Substitutions in an antibody Fv against a mobile element protein

The target is a mobile element protein: MNKTWEKVFEYASSPLEGTMSRKLREGVSIQINEGKIYKKAVLFLGEEFVRITEEEEGQKINTYYDWTSIGSIRTYSKTK

The starting Fv, with VH and VL each numbered sequentially: VH: QVQLQQPGTDLVKPGASVKLSCKASGYISEENLMHWVKQRPGQGLEWIGNIALLFAKTNQNEKFKNKATLTVDKSSSTAYMHLSSLTSEDSAVYYCAIAVEESKYWGQGTTLTVSS VL: DIVMTQSQKFMSTSVGDRVSVTCKASQNIESYVAWYQQKPGQSPKALIYSATSRLSGVPDRFTGSGSGTDFTLTISDVQSEDLTEYFCEQYYTDHKTFGGGTKLEIK

All structures and effects on binding described here are computed predictions, not measurements.

Q: Do VH L33P and VL Y32S help or harm binding?

A: They harm it, the prediction says. In the parent sequence, VH Leu33 lies against target Gly18, Thr19 and Met20, with a backbone hydrogen bond to Gly18, while VL Tyr32 rests on target Ser14. The variant cannot be placed reliably. Proline has no backbone NH and serine is much smaller than tyrosine, so either could be responsible.

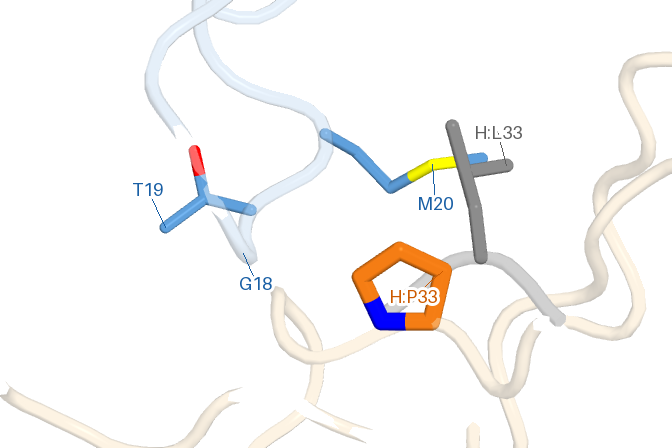
VH L33P beside target Gly18, Thr19 and Met20, with the old side chain gray, the new one orange and target residues blue. Each close-up shows one of several predicted models, with close polar atoms joined by dashes; a bond that most other predictions lack is treated as absent in the text.

Q: Would the VH H35S, VL T93L variant bind less well than the parent sequence?

A: Yes, it is predicted to bind less well. VH His35 packs against target Gly18, and VL Thr93 only grazes target Pro15 and Arg25. Serine may leave a gap where the ring sat, but the new contacts are too uncertain to tell.

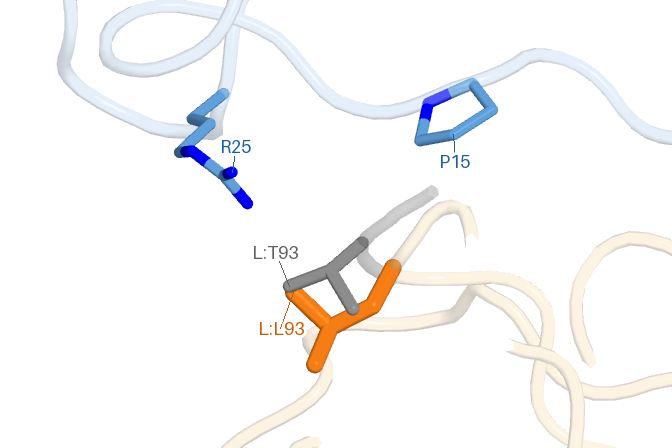
VL T93L with target Pro15 and Arg25.

Q: Does the VH E30W, VH L33Y variant hold the target more tightly?

A: Seemingly not; its modelled grip loosens. Large rings replace VH Glu30, which leans on target Phe44, and VH Leu33, next to target Gly18 through Met20. Crowding is possible, though no dependable binding arrangement emerges to show it.

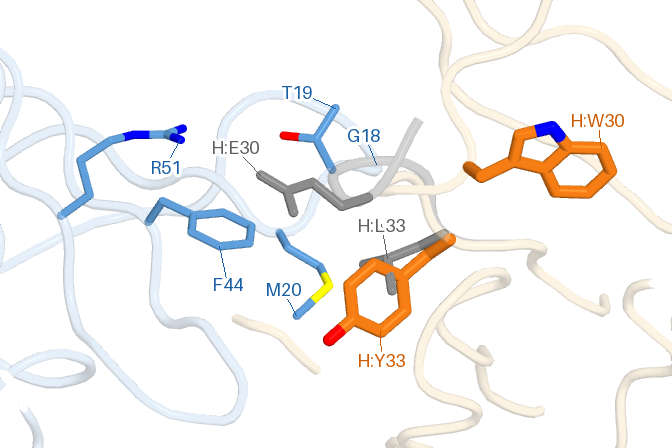
VH L33Y and E30W overlaid on the parent's pose, with target Gly18, Thr19, Met20, Phe44 and Arg51.

Q: Do VH A52L and VL D94P improve affinity?

A: No, predicted affinity drops. VH Ala52 just brushes target Met20, while VL Asp94 forms a salt bridge with target Arg22, despite the like charge of target Glu10 nearby. Proline cannot make that bridge, which may matter, but the variant's position on the target is unresolved.

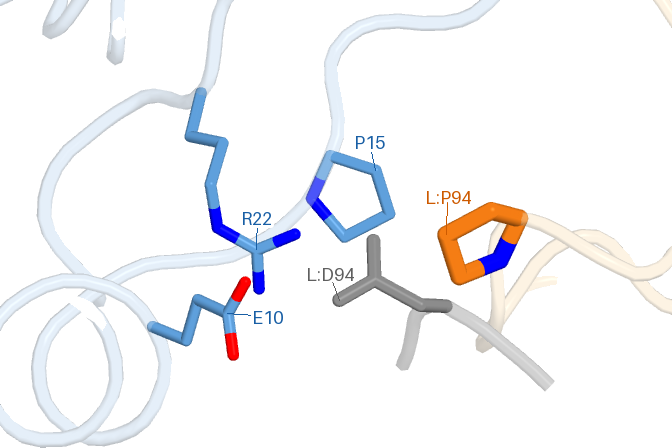
VL D94P near target Glu10, Pro15 and Arg22.

Q: Do VL Y91L and VL D94H undermine what the parent sequence does well?

A: Yes, in the model they do. VL Tyr91 packs against target Glu17, and VL Asp94 pairs with target Arg22. Leucine offers no polar group to the glutamate and histidine no negative charge to the arginine. These are only plausible causes, as the variant finds no clear docking position.

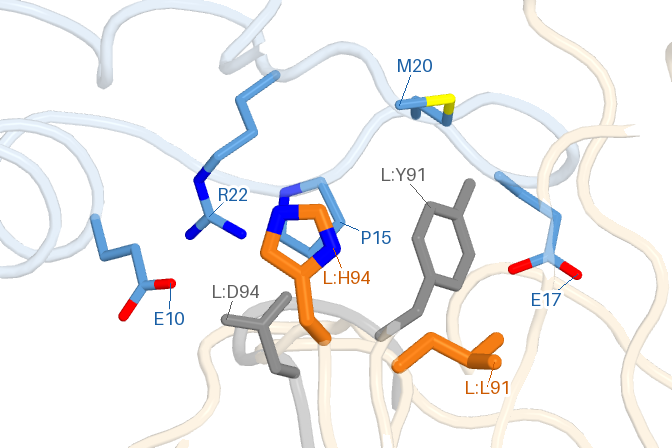
VL D94H and Y91L with target Glu10, Pro15, Glu17, Met20 and Arg22.

Q: Would VL Y91P and VL Y92M be expected to raise or lower binding?

A: Lower it, most likely. Both tyrosines belong to the third VL binding loop. Tyr91 meets target Glu17, while Tyr92 lies against target Arg25 and makes backbone hydrogen bonds with it and target Ser14. Proline could distort this stretch, though the modelled complex is too uncertain to confirm that.

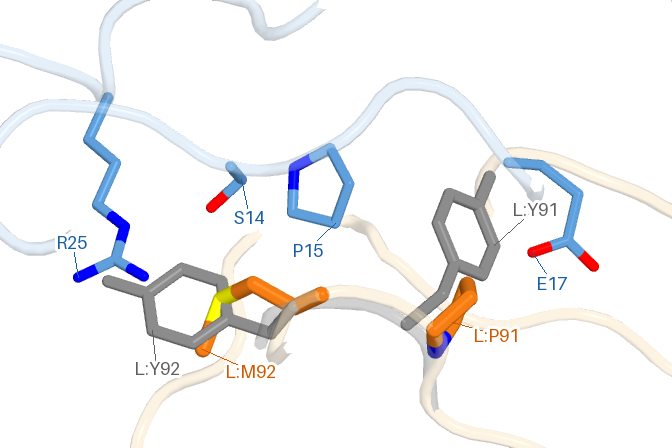
VL Y92M and Y91P overlaid on the parent's pose, with target Ser14, Pro15, Glu17 and Arg25.

Q: Do VL Y91Q and VL K96R help or harm binding?

A: They help, by a large predicted margin. VL Lys96 only skimmed target Pro15, whereas Arg96 forms a salt bridge with target Glu17. VL Gln91 touches Glu17 more lightly than tyrosine did, perhaps leaving room for the arginine's broad, charged tip, though neither substitution is tested alone.

VH shifts too. Its Asn32 gains a hydrogen bond to the backbone of target Gly18, and its Ala52 and Phe55 settle against target Met20 and Gly46, respectively. VH Leu33 loses its Gly18 hydrogen bond and Met20 packing, and VH Glu31 its salt bridge to target Arg51. This variant becomes the parent sequence.

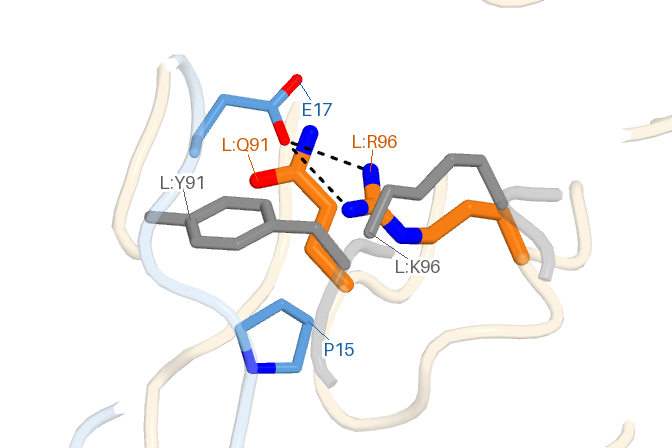
VL Y91Q and K96R beside target Pro15 and Glu17.

Q: Would the VH A56D, VL Y32D variant bind less well than the parent sequence?

A: Yes, less well by prediction. VL Asp32 trades the tyrosine's packing on target Ser14 for a salt bridge with target Lys23. VH residue 56 makes no lasting target contact either way, yet its neighbors Phe55 and Lys57 lose their packing on target Gly46 and Met1, even as VH Leu33 regains Met20. Asp56 may unsettle its loop enough to outweigh the new bridge.

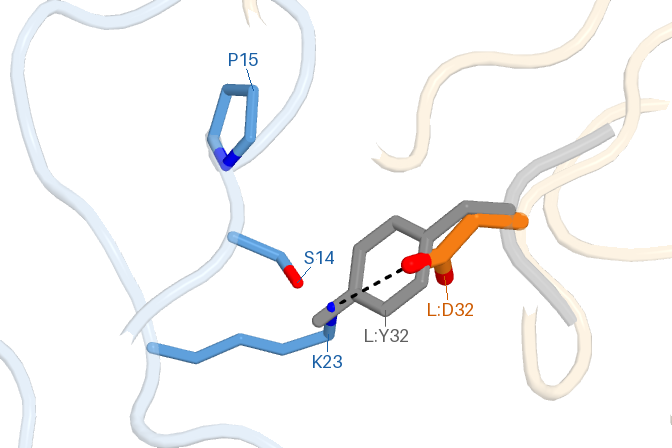
VL Y32D with target Ser14, Pro15 and Lys23.

Q: Does the VH F55Y, VL L55Q variant hold the target more tightly?

A: Seemingly yes; its computed grip tightens. VH Phe55 lay against target Met20, Phe44, Gly46 and Glu47, and Tyr55 keeps Met20 and Gly46. VL residue 55 has no persistent target contact before or after. Tyrosine's hydroxyl may suit a partly exposed site, but the contacts do not explain the gain. Both substitutions carry forward.

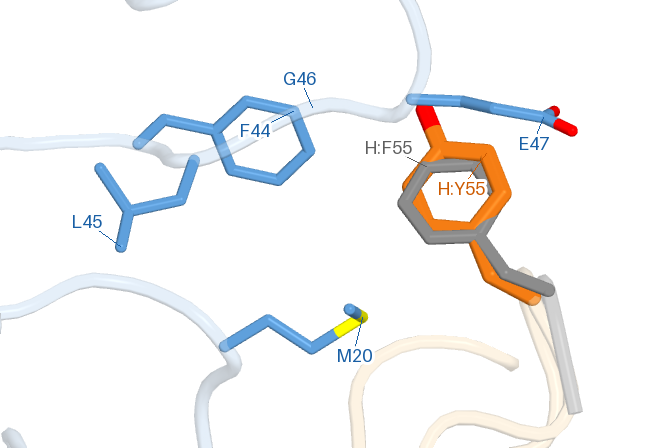
VH F55Y among target Met20, Phe44, Leu45, Gly46 and Glu47.

Q: Do VL Y92N and VL D94Y improve affinity?

A: No, predicted affinity drops sharply. The variant removes both the VL Tyr92 ring that lies on target Arg25 and the VL Asp94 charge that meets target Arg22, and it has no trustworthy placement. Giving up partners for both arginines at once is probably costly.

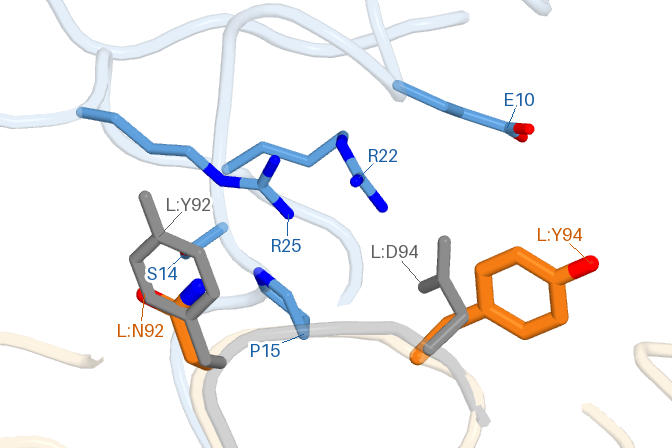
VL D94Y and Y92N overlaid on the parent's pose, with target Glu10, Ser14, Pro15, Arg22 and Arg25.

Q: Do VH E31D and VH K104M undermine what the parent sequence does well?

A: Yes, severely, according to the prediction. VH Asp31 keeps the backbone hydrogen bond to target Met20 and adds a hydrogen bond to target Ser21, but no longer packs on Met20. Uncharged VH Met104 cannot keep lysine's salt bridge to target Glu17. The VL Arg96 bridge and VH Ala99 packing on Glu17 also disappear, as does the VH Asn32 bond to target Gly18. Leaving Glu17 without a positive partner likely outweighs the new packing by VH Glu30 and Leu33.

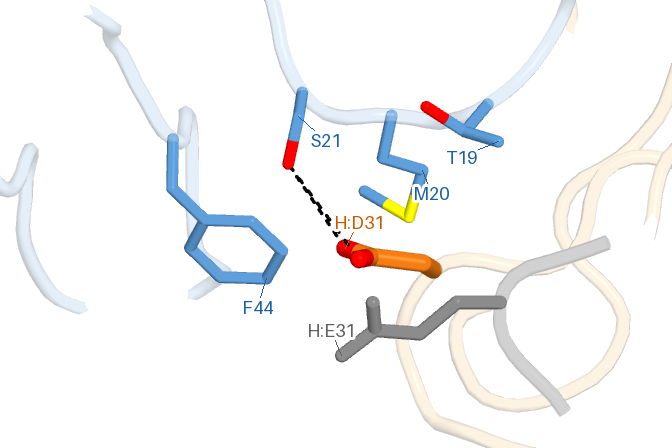
VH E31D with target Thr19, Met20, Ser21 and Phe44.

Q: Would VL Y32F and VL T93Y be expected to raise or lower binding?

A: Lower it, most likely. VL Phe32 rests on target Ser14 as tyrosine did, and VL Tyr93 packs against target Arg25, which threonine hardly reached. Nothing in these contacts accounts for the decline.

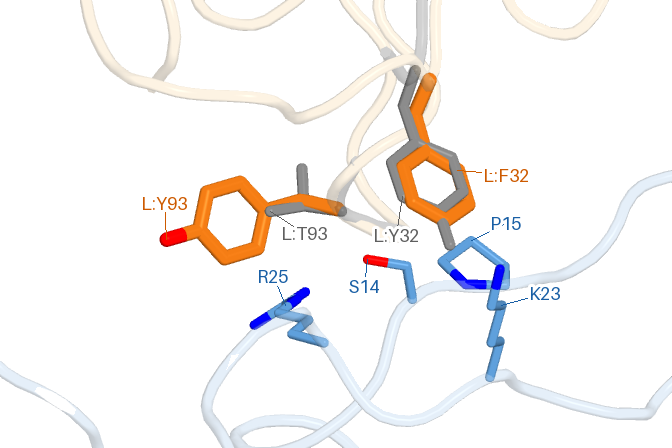
VL Y32F and T93Y with target Ser14, Pro15, Lys23 and Arg25.

Q: Do VL Y32S and VL D94H help or harm binding?

A: They harm predicted binding greatly. Serine removes the ring that met target Ser14, and histidine removes the charge facing target Arg22. The model cannot settle where this variant sits. Each substitution has already appeared in another unfavorable pair, so the blame cannot be divided.

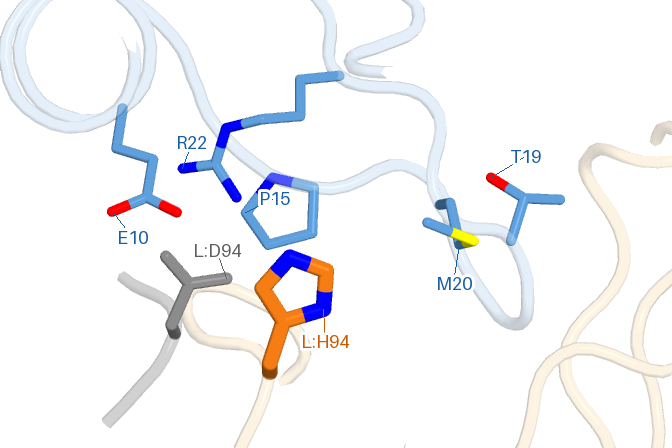
VL D94H with target Glu10, Pro15, Thr19, Met20 and Arg22.

Q: Would the VH L33F, VL Y32D variant bind less well than the parent sequence?

A: No, it is predicted to bind better. VH Leu33 was by now only brushing target Thr19, whereas Phe33 packs against target Met20, a good partner for an aromatic ring. VL Asp32 again exchanges Ser14 packing for a salt bridge with target Lys23, and VL Glu30 joins in. VH Lys104 loses its bridge to target Glu17, but VL Arg96 keeps its own. Y32D fared worse alongside A56D in an earlier parent sequence, so its context appears to matter. Both substitutions are kept.

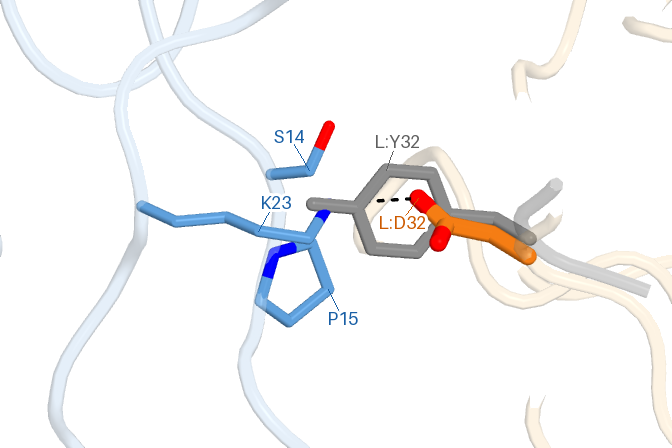
VL Y32D beside target Ser14, Pro15 and Lys23.

Q: Does the VL D32Y, VL D94E variant hold the target more tightly?

A: Seemingly not; its modelled grip loosens considerably. VL Tyr32 returns to target Ser14, and target Lys23 loses its bridges to both VL residue 32 and VL Glu30. VH Lys57 moves from target Met20 to Met1. VL Glu94, like aspartate, pairs with target Arg22 and sits near Glu10. The lost Lys23 pairing is the most visible cause, though the longer glutamate may also contribute.

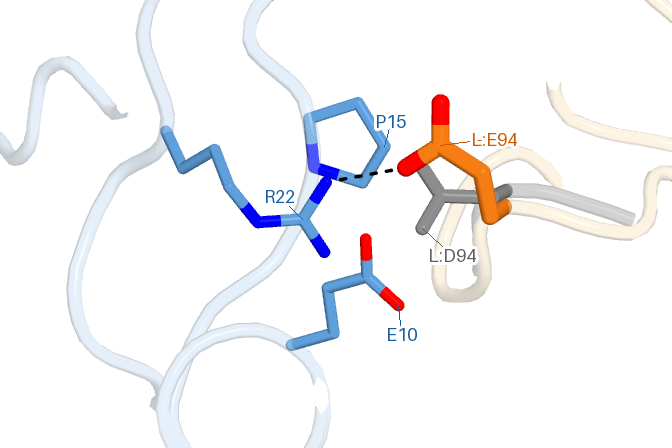
VL D94E with target Glu10, Pro15 and Arg22.

The best design overall carries VH L33F and F55Y with VL Y32D, L55Q, Y91Q and K96R. It is predicted to bind far better than the starting Fv, with a confidently modelled interface.

Its sequence is: VH: QVQLQQPGTDLVKPGASVKLSCKASGYISEENFMHWVKQRPGQGLEWIGNIALLYAKTNQNEKFKNKATLTVDKSSSTAYMHLSSLTSEDSAVYYCAIAVEESKYWGQGTTLTVSS VL: DIVMTQSQKFMSTSVGDRVSVTCKASQNIESDVAWYQQKPGQSPKALIYSATSRQSGVPDRFTGSGSGTDFTLTISDVQSEDLTEYFCEQQYTDHRTFGGGTKLEIK

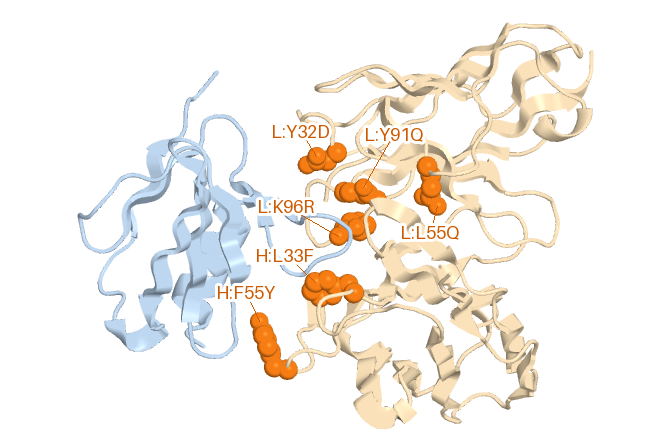
The whole final complex, with the target pale blue, the binder pale orange and side chains that differ from the start as orange spheres.

Because substitutions came in pairs, the lessons for single positions remain inferences. The predictions favor matching this target's charges: arginine at VL 96, alongside Gln91, for target Glu17; acids at VL 30 and 32 for target Lys23; and aspartate at VL 94 for target Arg22. In the final model, VH Lys57 also pairs with target Glu6 and Glu10.

They also favor a largely nonpolar cradle for target Met20, built from VH Phe33, Ala52, Leu54 and Tyr55, the last also hydrogen bonding to the backbone of target Leu45. VH Glu31 and Asn32 hold the target backbone at Met20 and Gly18, and VL Tyr92 supplies a ring against target Arg25.

The predictions argue against leaving target Glu17 without a positive partner, replacing VL Tyr92 or Asp94, putting proline in the contacting loops, or shrinking VL 32 to serine. An added contact is not enough in itself, and the favored variants gain contacts or polarity while keeping target Glu17 and Arg22 paired.